Target: 3-hydroxyacyl-CoA dehydrogenase family protein from *Serratia marcescens*, MEQRPALPGLGPAVQINEAFTVSVTDGRTASQLAELTAADAFVVDVALNYADTAYLVAAHNRHASAANKALFLRLLHTAIPQVEFIKDSPALIVARVLSSLINESVIMVESGVCSREDIDVAAVAGVNYADGIFGLLDSLGEKNVRTTLSNLAQLLHAARYAPHYTLLHAAQPALTTTP
Starting binder, the first template: GKFSFESFEEKLERLTKGEDKEEVIEELAEDGKDLMKENKDEFGVTDEQVDRLHKHNKEVFIFFAFLFYRKAKRLFR

Modelled complex:
Amino acid sequence: MEQRPALPGLGPAVQINEAFTVSVTDGRTASQLAELTAADAFVVDVALNYADTAYLVAAHNRHASAANKALFLRLLHTAIPQVEFIKDSPALIVARVLSSLINESVIMVESGVCSREDIDVAAVAGVNYADGIFGLLDSLGEKNVRTTLSNLAQLLHAARYAPHYTLLHAAQPALTTTP
Amino acid sequence: GKFSFESFEEKLERLTKGEDKEEVIEELAEDGKDLMKENKDEFGVTDEQVDRLHKHNKEVFIFFAFLFYRKAKRLFR
Repeated sequence: MEQRPALPGLGPAVQINEAFTVSVTDGRTASQLAELTAADAFVVDVALNYADTAYLVAAHNRHASAANKALFLRLLHTAIPQVEFIKDSPALIVARVLSSLINESVIMVESGVCSREDIDVAAVAGVNYADGIFGLLDSLGEKNVRTTLSNLAQLLHAARYAPHYTLLHAAQPALTTTP
Repeated sequence: GKFSFESFEEKLERLTKGEDKEEVIEELAEDGKDLMKENKDEFGVTDEQVDRLHKHNKEVFIFFAFLFYRKAKRLFR
């Protein structure tokens, strides 16, 4: 397992000695990751701004020990006031919603339903998000979004999550320098 | 749930005109909360967890309402 510092976006697991791993969701479940590492695995959701996040959801593998759950929560509490476990579902909540919205927006632009600027204007007007939906894609990383969507489509047997092919041809710098 | 495509379009029009922005944003976030409760089994959450998530992550619920609207708009074309 490759070690990585706590980076924004969807990335590989960070192993906490031999006790357990912690990773930001890439669409795989904590149980899948636990099988790959032969250790308890904890998956945390994406946050729009981890420094300002007061509440974050996470999941653990089916048989994660009570001791490891307590240690994980104590670790996360040093940075995030409230962390709550939910069912070990693919991509949890925020990663699933954001990846899906980005994918749907790409589909609409590429099919000619609306322009990229039209989608960004509506997002700014609706949530006052200055960078818009496509700015959010750049921030999360196209590879990370594609990976999450691919895992969602596979695990849920749902073609509606399949990434649009144009997410395969996006700018290279985000794919080569971020997790 | 209580989500209505026509009601959502009315809210977007109010936002575009700059009318009652804070009120409309709150209404959109409530729409997203209702939609997530209707789909809570897929997300693996309880009603109470949706409420807590909504309290702390209002933007995500607005994004979820947008996701639903975008899908409906594309499919009805």
Every structure and outcome described here is a computed view of the interface, not a laboratory measurement.

The first variant carried two mutations in the binder's helix 4, V60->A and K71->G. V60 had packed against the target's V94 and V97, while K71 lay along the target's E104, with its positive charge near that of the target's R160. Against the target, this variant was predicted to perform worse than the template, which therefore stayed in place. A60 kept contact only with V94, and G71 made little more than a graze at E104. Both new residues are smaller, so lost contact probably explains the drop, though the two effects cannot be separated.

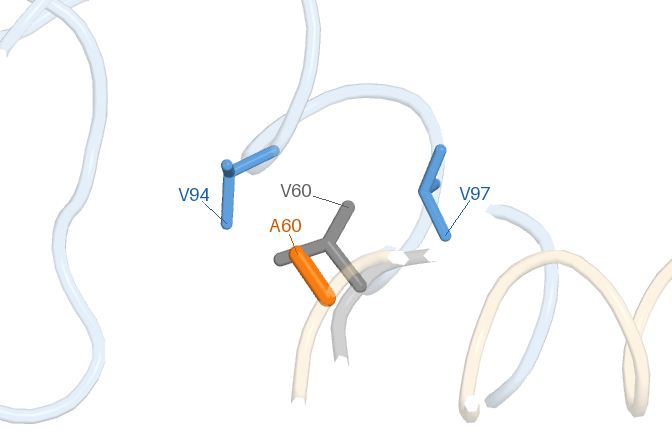
V60->A on the binder, with the old side chain in gray, the new one in orange, and the target's V94 and V97 in blue. Only one of the repeated predictions is pictured each time, with dashes for its possible hydrogen bonds; the description keeps to bonds found in a majority of the models.

The next variant combined L53->Y in helix 3 with V60->R and L67->V in helix 4. L53 had packed on the target's Y55, V57 and I93, V60 on V94 and V97, and L67 on S100, L101 and E104. After L53->Y, V60->R and L67->V, the predicted affinity for the target was much lower, and the template was kept. The binder shifted in its modelled pose. Y53 held Y55 and I93, V67 held only L101, and R60 had slight contact with V127. A charged arginine in place of a valine that had faced two valines is a likely problem, but the variant does not isolate it.

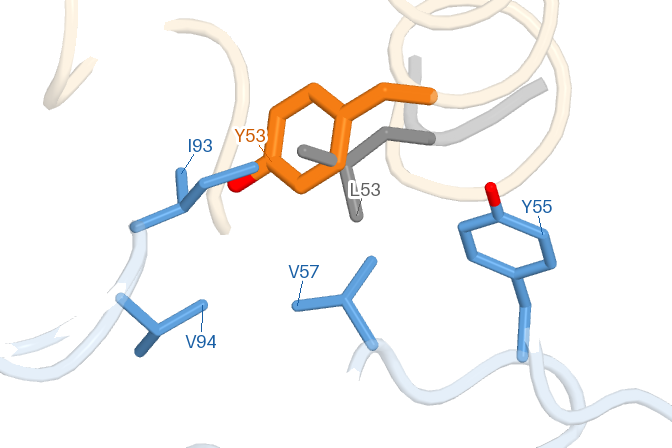
L53->Y on the binder, near the target's Y55, V57, I93 and V94.

Three mutations followed: M36->D in helix 2, V45->I in a loop and Q49->H in helix 3. M36 had packed on the target's I93 and V45 on I86. Q49 had hydrogen-bonded to E84 and to the backbone of F85. Change: M36->D, V45->I and Q49->H. Effect on the binder's predicted hold on the target: far looser, so the template did not change. The model could not settle on a dependable placement for this binder, leaving no new contacts to interpret. One plausible contributor is the negative charge of D36 where a nonpolar side chain had met I93.

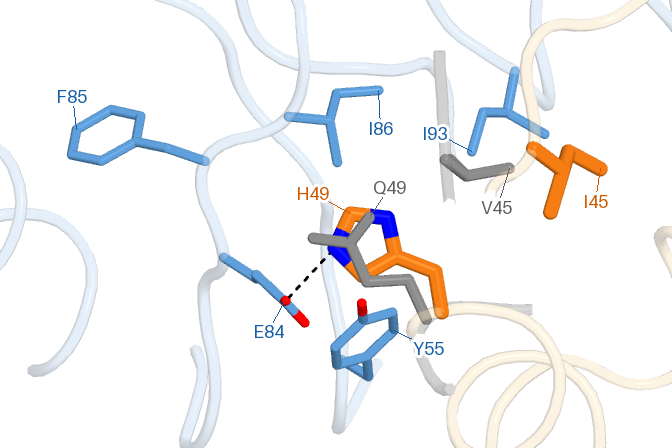
Q49->H and V45->I on the binder, near the target's Y55, E84, F85, I86 and I93.

The fourth variant paired L53->I in helix 3 with N57->M in the loop that follows it. L53 had packed on the target's Y55, V57 and I93, whereas N57 had only skimmed Y55. Predicted binding after L53->I and N57->M was stronger, and this variant became the new template. I53 kept Y55 and V57 but gave up I93, while M57 packed on Y55 and V94. The longer, nonpolar methionine probably helped by covering more of this greasy patch, although the two mutations were not tested apart.

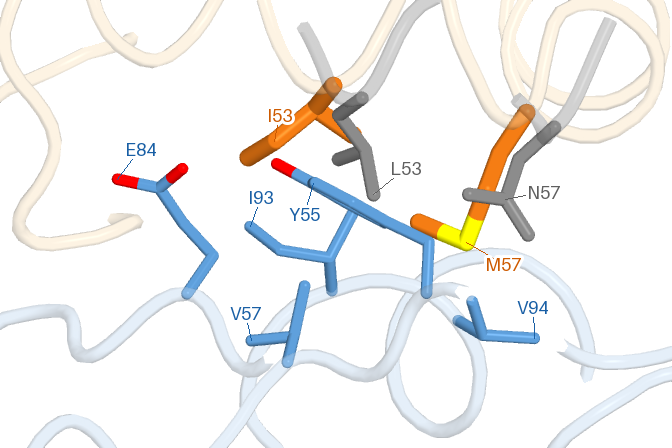
L53->I and N57->M on the binder, near the target's Y55, V57, E84, I93 and V94.

On that template, L15->M in helix 1 was joined by F63->H in helix 4. L15 had packed on the target's A125 and G126, and F63 on L48, L98, L101, V127 and I133. Our model estimated that L15->M and F63->H together left binding about unchanged, and the template stayed. M15 had only a light touch on V124. H63 still packed on L98 and L101 and added Y129, so an aromatic ring at this position may have preserved enough contact.

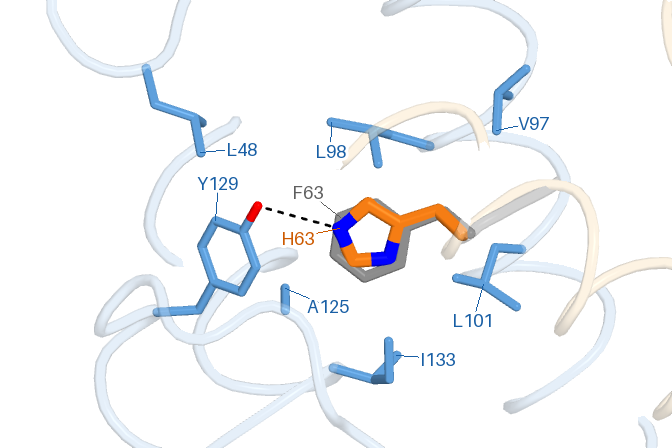
F63->H on the binder, near the target's L48, V97, L98, L101, A125, Y129 and I133.

Next came E42->Y in helix 2 and F64->L in helix 4. E42 had formed salt bridges with the target's R96 and R160, hydrogen-bonded to Y161 and packed on L156; its backbone also hydrogen-bonded to R96. F64 had packed on V97. Scoring E42->Y and F64->L suggested about the same predicted binding to the target, so neither mutation was carried forward. Y42 lost the salt bridges but hydrogen-bonded to R96 and Y161 and packed on both, and L64 kept V97. Tyrosine is polar as well as aromatic, which may be why it could stand in for the acid.

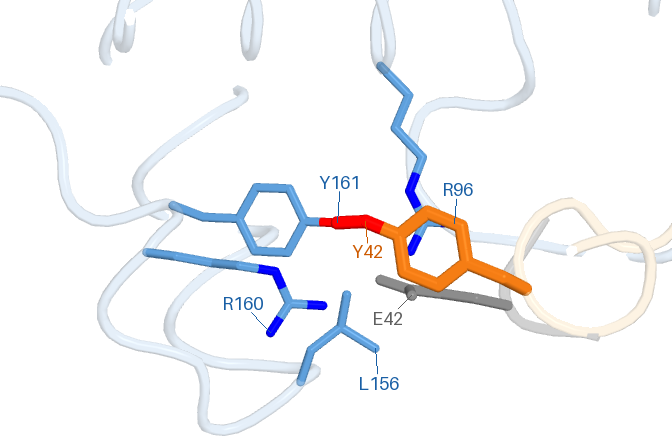
E42->Y on the binder, near the target's R96, L156, R160 and Y161.

Two helix 4 mutations came next, I62->W and F64->E. I62 had packed on the target's V127, and F64 on V97. Against the target, the I62->W, F64->E variant was predicted to perform worse than the template, which was retained. W62 actually spread over A122, A123, G126 and V127, but E64 hardly met V97. A likely reason is that a charged side chain is a poor partner for valine, and that the added tryptophan contact did not make up for it.

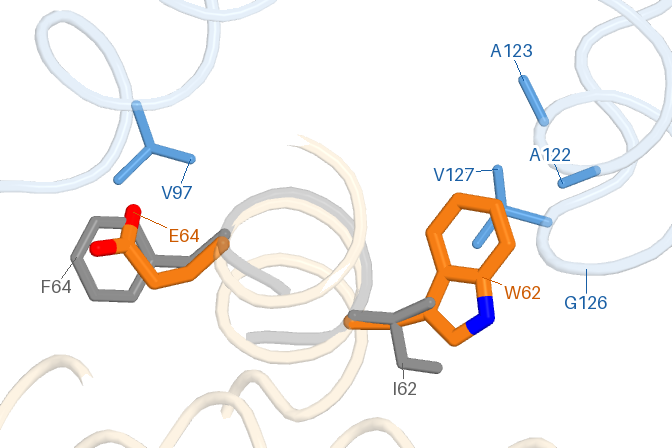
I62->W and F64->E on the binder, near the target's V97, A122, A123, G126 and V127.

Helix 4 then took V60->I, F63->I and R70->L. V60 had packed on the target's V94 and V97, and F63 on L48, L98, L101, V127 and I133. R70 had packed on L101 and M108 and hydrogen-bonded to S105. After these three mutations, the predicted affinity for the target was about the same, and the template remained. I60 reached L48, V94, V97 and L98, I63 packed on V97, L98, L101 and V127, and L70 kept only E104. Added nonpolar contact may have balanced the lost hydrogen bond.

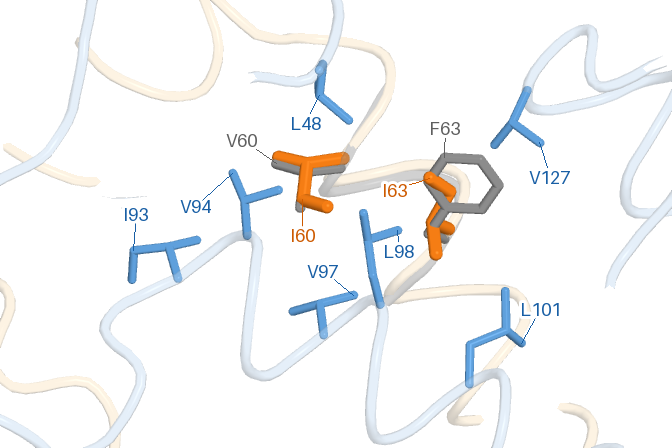
F63->I and V60->I on the binder, near the target's L48, I93, V94, V97, L98, L101 and V127.

The following variant returned two positions to their starting residues, I53->L and M57->N, and added A72->F in helix 4. I53 had packed on the target's Y55 and V57, M57 on Y55 and V94, and A72 on nothing steady. Change: I53->L, M57->N and A72->F. Effect on the binder's predicted hold on the target: looser, so the template stood. L53 packed on Y55 and I93, N57 fell back to a faint contact with Y55, and F72 found no steady partner. The loss of methionine's nonpolar contact is a reasonable explanation, in keeping with the earlier gain.

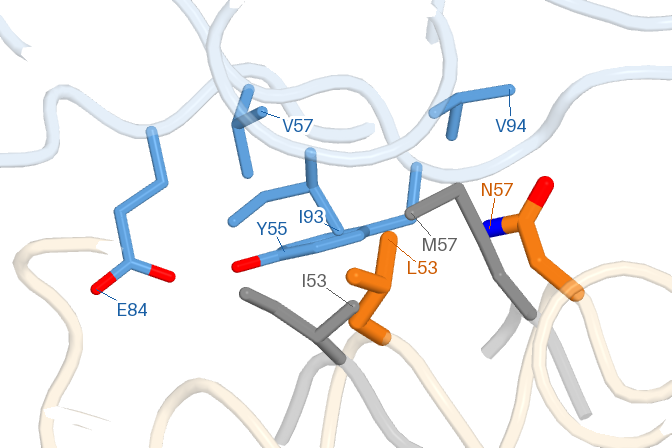
I53->L and M57->N on the binder, near the target's Y55, V57, E84, I93 and V94.

V60->I and F63->I then reappeared, this time with K71->W, all in helix 4. V60 and F63 had the nonpolar contacts already described, while K71 had packed on the target's E104 near the like-charged R160. Predicted binding after V60->I, F63->I and K71->W was stronger, and the variant became the new template. I60 packed on V94, V97 and L98, and I63 on V97, L98, L101, V121 and A125. W71 packed on S100, E104, R160 and Y161 and hydrogen-bonded to E104. Its large aromatic surface, free of lysine's charge, probably contributed, but no variant tested it alone.

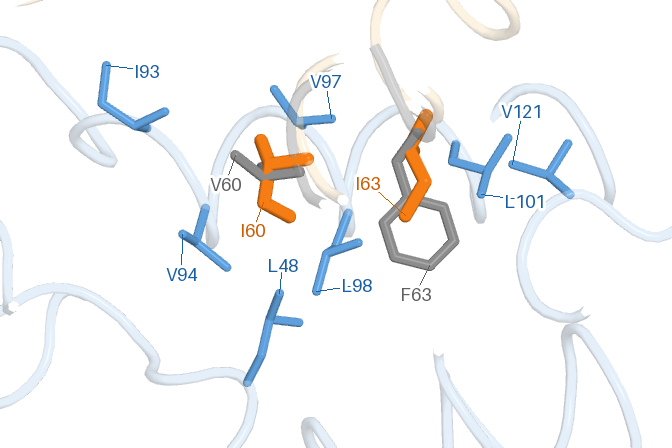
F63->I and V60->I on the binder, near the target's L48, I93, V94, V97, L98, L101 and V121.

From this template, T16->K in helix 1 was combined with E59->G and F66->M in helix 4. T16 had scarcely met the target's I119, E59 had packed on A125 and V127, and F66 on V121. Our model estimated that T16->K, E59->G and F66->M did not appreciably change binding, and the template was kept. K16 formed a salt bridge with D118, G59 nearly lost contact, and M66 packed on L101, D118, I119 and A122. The new opposite-charge pair may have offset what glycine gave up.

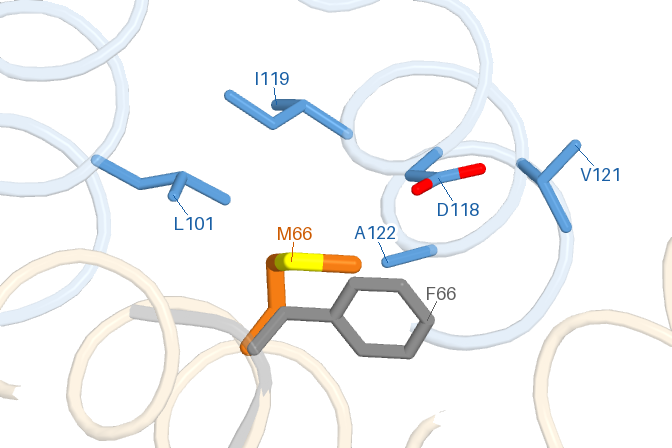
F66->M on the binder, near the target's L101, D118, I119, V121 and A122.

T16->K returned with H56->N in helix 3. T16 had scarcely met the target's I119, and H56 had packed on Y55. Scoring T16->K and H56->N suggested about the same predicted binding to the target, and the template stayed. This time K16 only brushed D118, while N56 still packed on Y55. That retained contact may be why the smaller polar residue was tolerated.

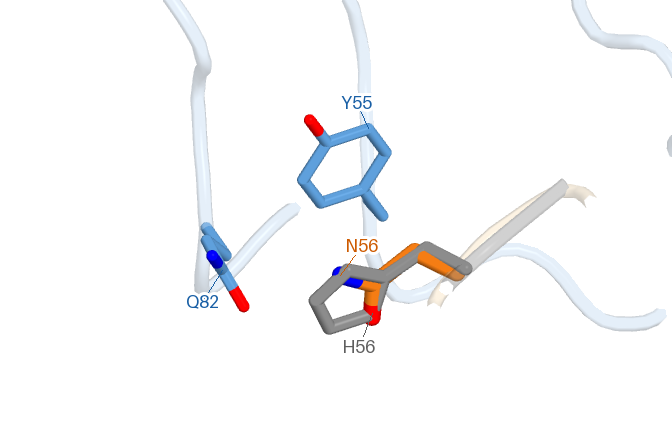
H56->N on the binder, near the target's Y55 and Q82.

Helix 4 next received F66->M, R70->L and W71->F. F66 had packed on the target's V121. R70 had packed on L101, E104 and M108 and hydrogen-bonded to S105, and W71 had packed on S100, E104, R160 and Y161, with a hydrogen bond to E104. Against the target, this variant was predicted to perform worse than the template, which was retained. M66 packed on L101, A122 and A123, L70 kept E104, and F71 only grazed E104 and R160. Phenylalanine is smaller than tryptophan and cannot hydrogen-bond through its side chain, a likely part of the loss.

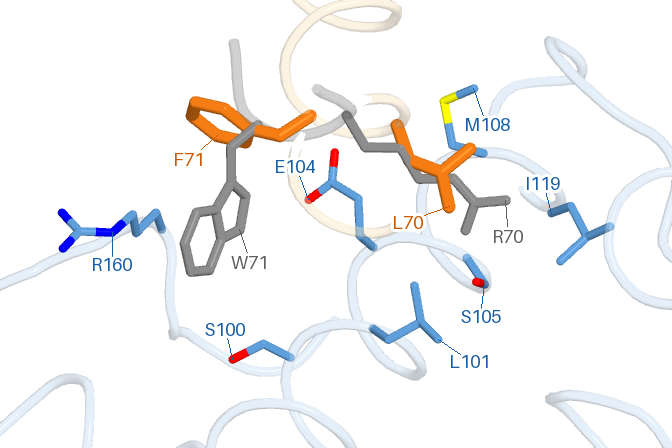
R70->L and W71->F on the binder, near the target's S100, L101, E104, S105, M108, I119 and R160.

I25->K in helix 2, H56->N in helix 3 and R77->Q at the chain's end were then tried together. I25 had packed on the target's V124 and H56 on Y55, while R77 had no steady contact. After these mutations, the predicted affinity for the target was about the same, and the template did not change. K25 and Q77 had no steady partners, but N56 kept Y55. The I25 contact therefore seems to have mattered little here.

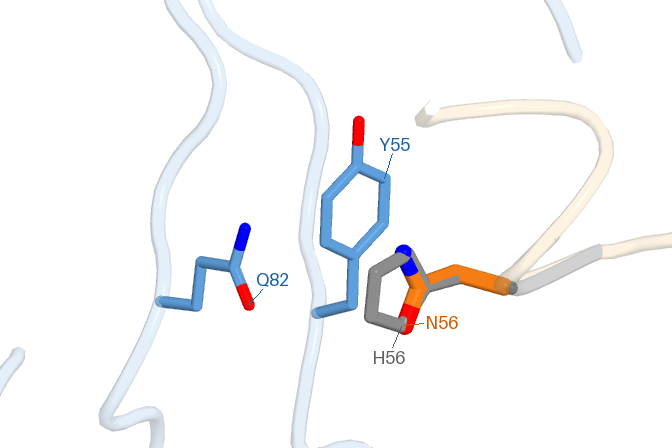
H56->N on the binder, near the target's Y55 and Q82.

I25->K was next paired with E59->G. I25 had packed on the target's V124, and E59 on A125 and V127. Change: I25->K and E59->G. Effect on the binder's predicted hold on the target: neither clearly tighter nor looser, so the template stayed. K25 packed on A125, while G59 was left with a trace of contact at G126. Lysine's long chain may have kept some nonpolar contact despite its charge.

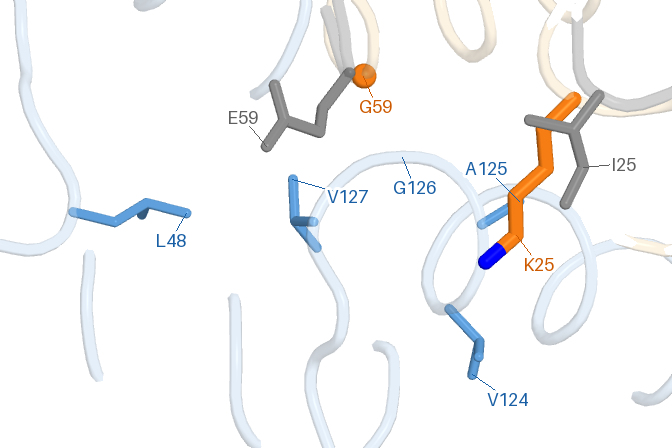
E59->G and I25->K on the binder, near the target's L48, V124, A125, G126 and V127.

E59->G appeared again, now with F5->I in helix 1. E59 had packed on the target's A125 and V127, and F5 had no steady contact. Predicted binding after F5->I and E59->G was about the same, and the template was kept. G59 again had little beyond a brush with G126, and I5 touched nothing steadily. E59 was a charged residue beside nonpolar ones, so removing it may have cost little.

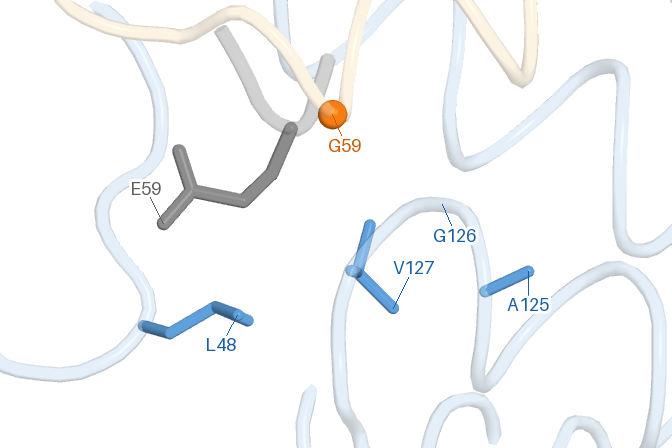
E59->G on the binder, near the target's L48, A125, G126 and V127.

I25->L in helix 2 and R70->L in helix 4 followed. I25 had packed on the target's V124. R70 had packed on L101, E104 and M108 and hydrogen-bonded to S105. Our model estimated that I25->L and R70->L did not appreciably change binding, and the template remained. L25 had only slight contact with A125, and L70 packed on E104 alone. The contacts lost do not explain why the prediction held steady.

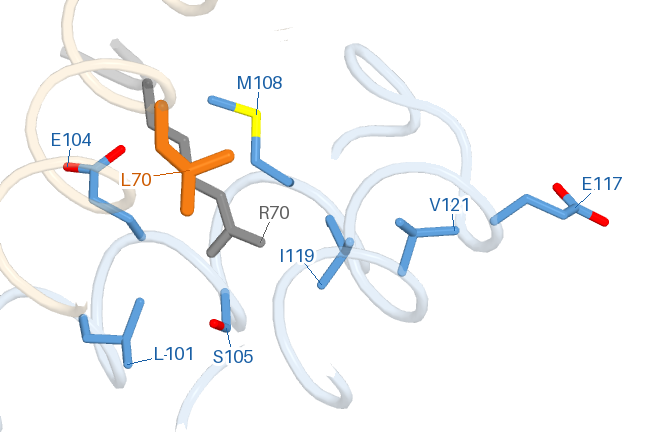
R70->L on the binder, near the target's L101, E104, S105, M108, E117, I119 and V121.

The last variant combined I53->G in helix 3 with E59->D and L67->P in helix 4. I53 had packed on the target's Y55 and V57, E59 on A125 and V127, and L67 on V97 and S100. Scoring I53->G, E59->D and L67->P suggested much poorer predicted binding to the target, so the template was not replaced. The pose shifted, G53 and D59 had little contact, and P67 met E104, S105 and M108 instead. Proline tends to disrupt helices, a likely contributor alongside the side chain lost at 53.

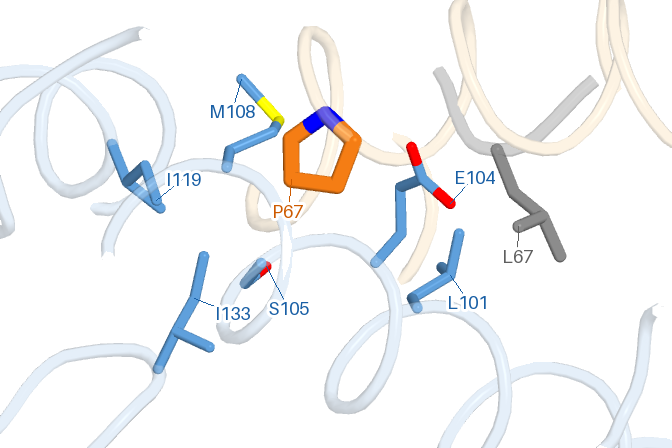
L67->P on the binder, with the old binder laid onto the new pose, near the target's L101, E104, S105, M108, I119 and I133.

The overall best was therefore the variant that introduced V60->I, F63->I and K71->W on top of L53->I and N57->M. It was predicted to bind far better than the starting design.
Final binder: GKFSFESFEEKLERLTKGEDKEEVIEELAEDGKDLMKENKDEFGVTDEQVDRIHKHMKEIFIIFAFLFYRWAKRLFR

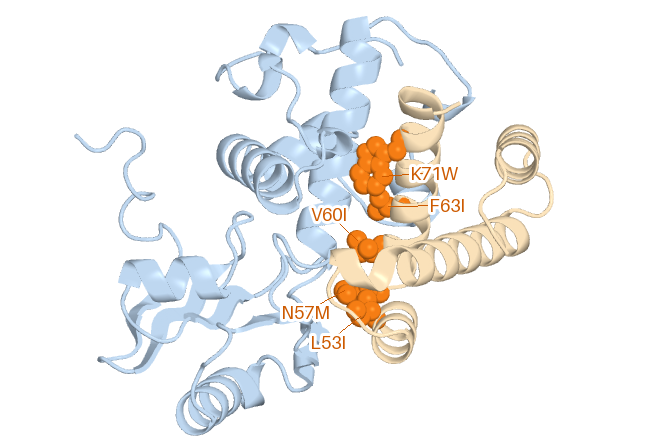
The whole final complex, with the target in pale blue, the binder in pale orange, and the side chains that differ from the start as orange spheres.

The predictions favored a binder whose helix 4 laid nonpolar side chains along the target's V94, V97, L98 and L101. Isoleucine suited position 60, where alanine and arginine both appeared in weaker variants. Position 63 was more forgiving, since phenylalanine, histidine and isoleucine all appeared in variants that held up. At 64, phenylalanine or leucine served, but glutamate came with a loss. Leucine was the safe choice at 67, although valine and proline were tested only in company.

Near the target's Y55, V57 and V94, isoleucine at 53 and methionine at 57 made the favored pair. At 71, the predictions favored tryptophan beside E104, R160 and Y161, with phenylalanine and glycine both found in weaker variants. Position 42 needed a side chain able to engage R96 and Y161, and either glutamate or tyrosine seemed to do. M36, V45 and Q49 are best left alone, because changing them together was costly and the blame could not be divided. Positions 16, 25, 56, 59, 66 and 70 offered more freedom, at least for most of the changes tried. The main things to avoid were charges facing the valine-rich patch, lost bulk at 53, 60 or 71, and proline within helix 4.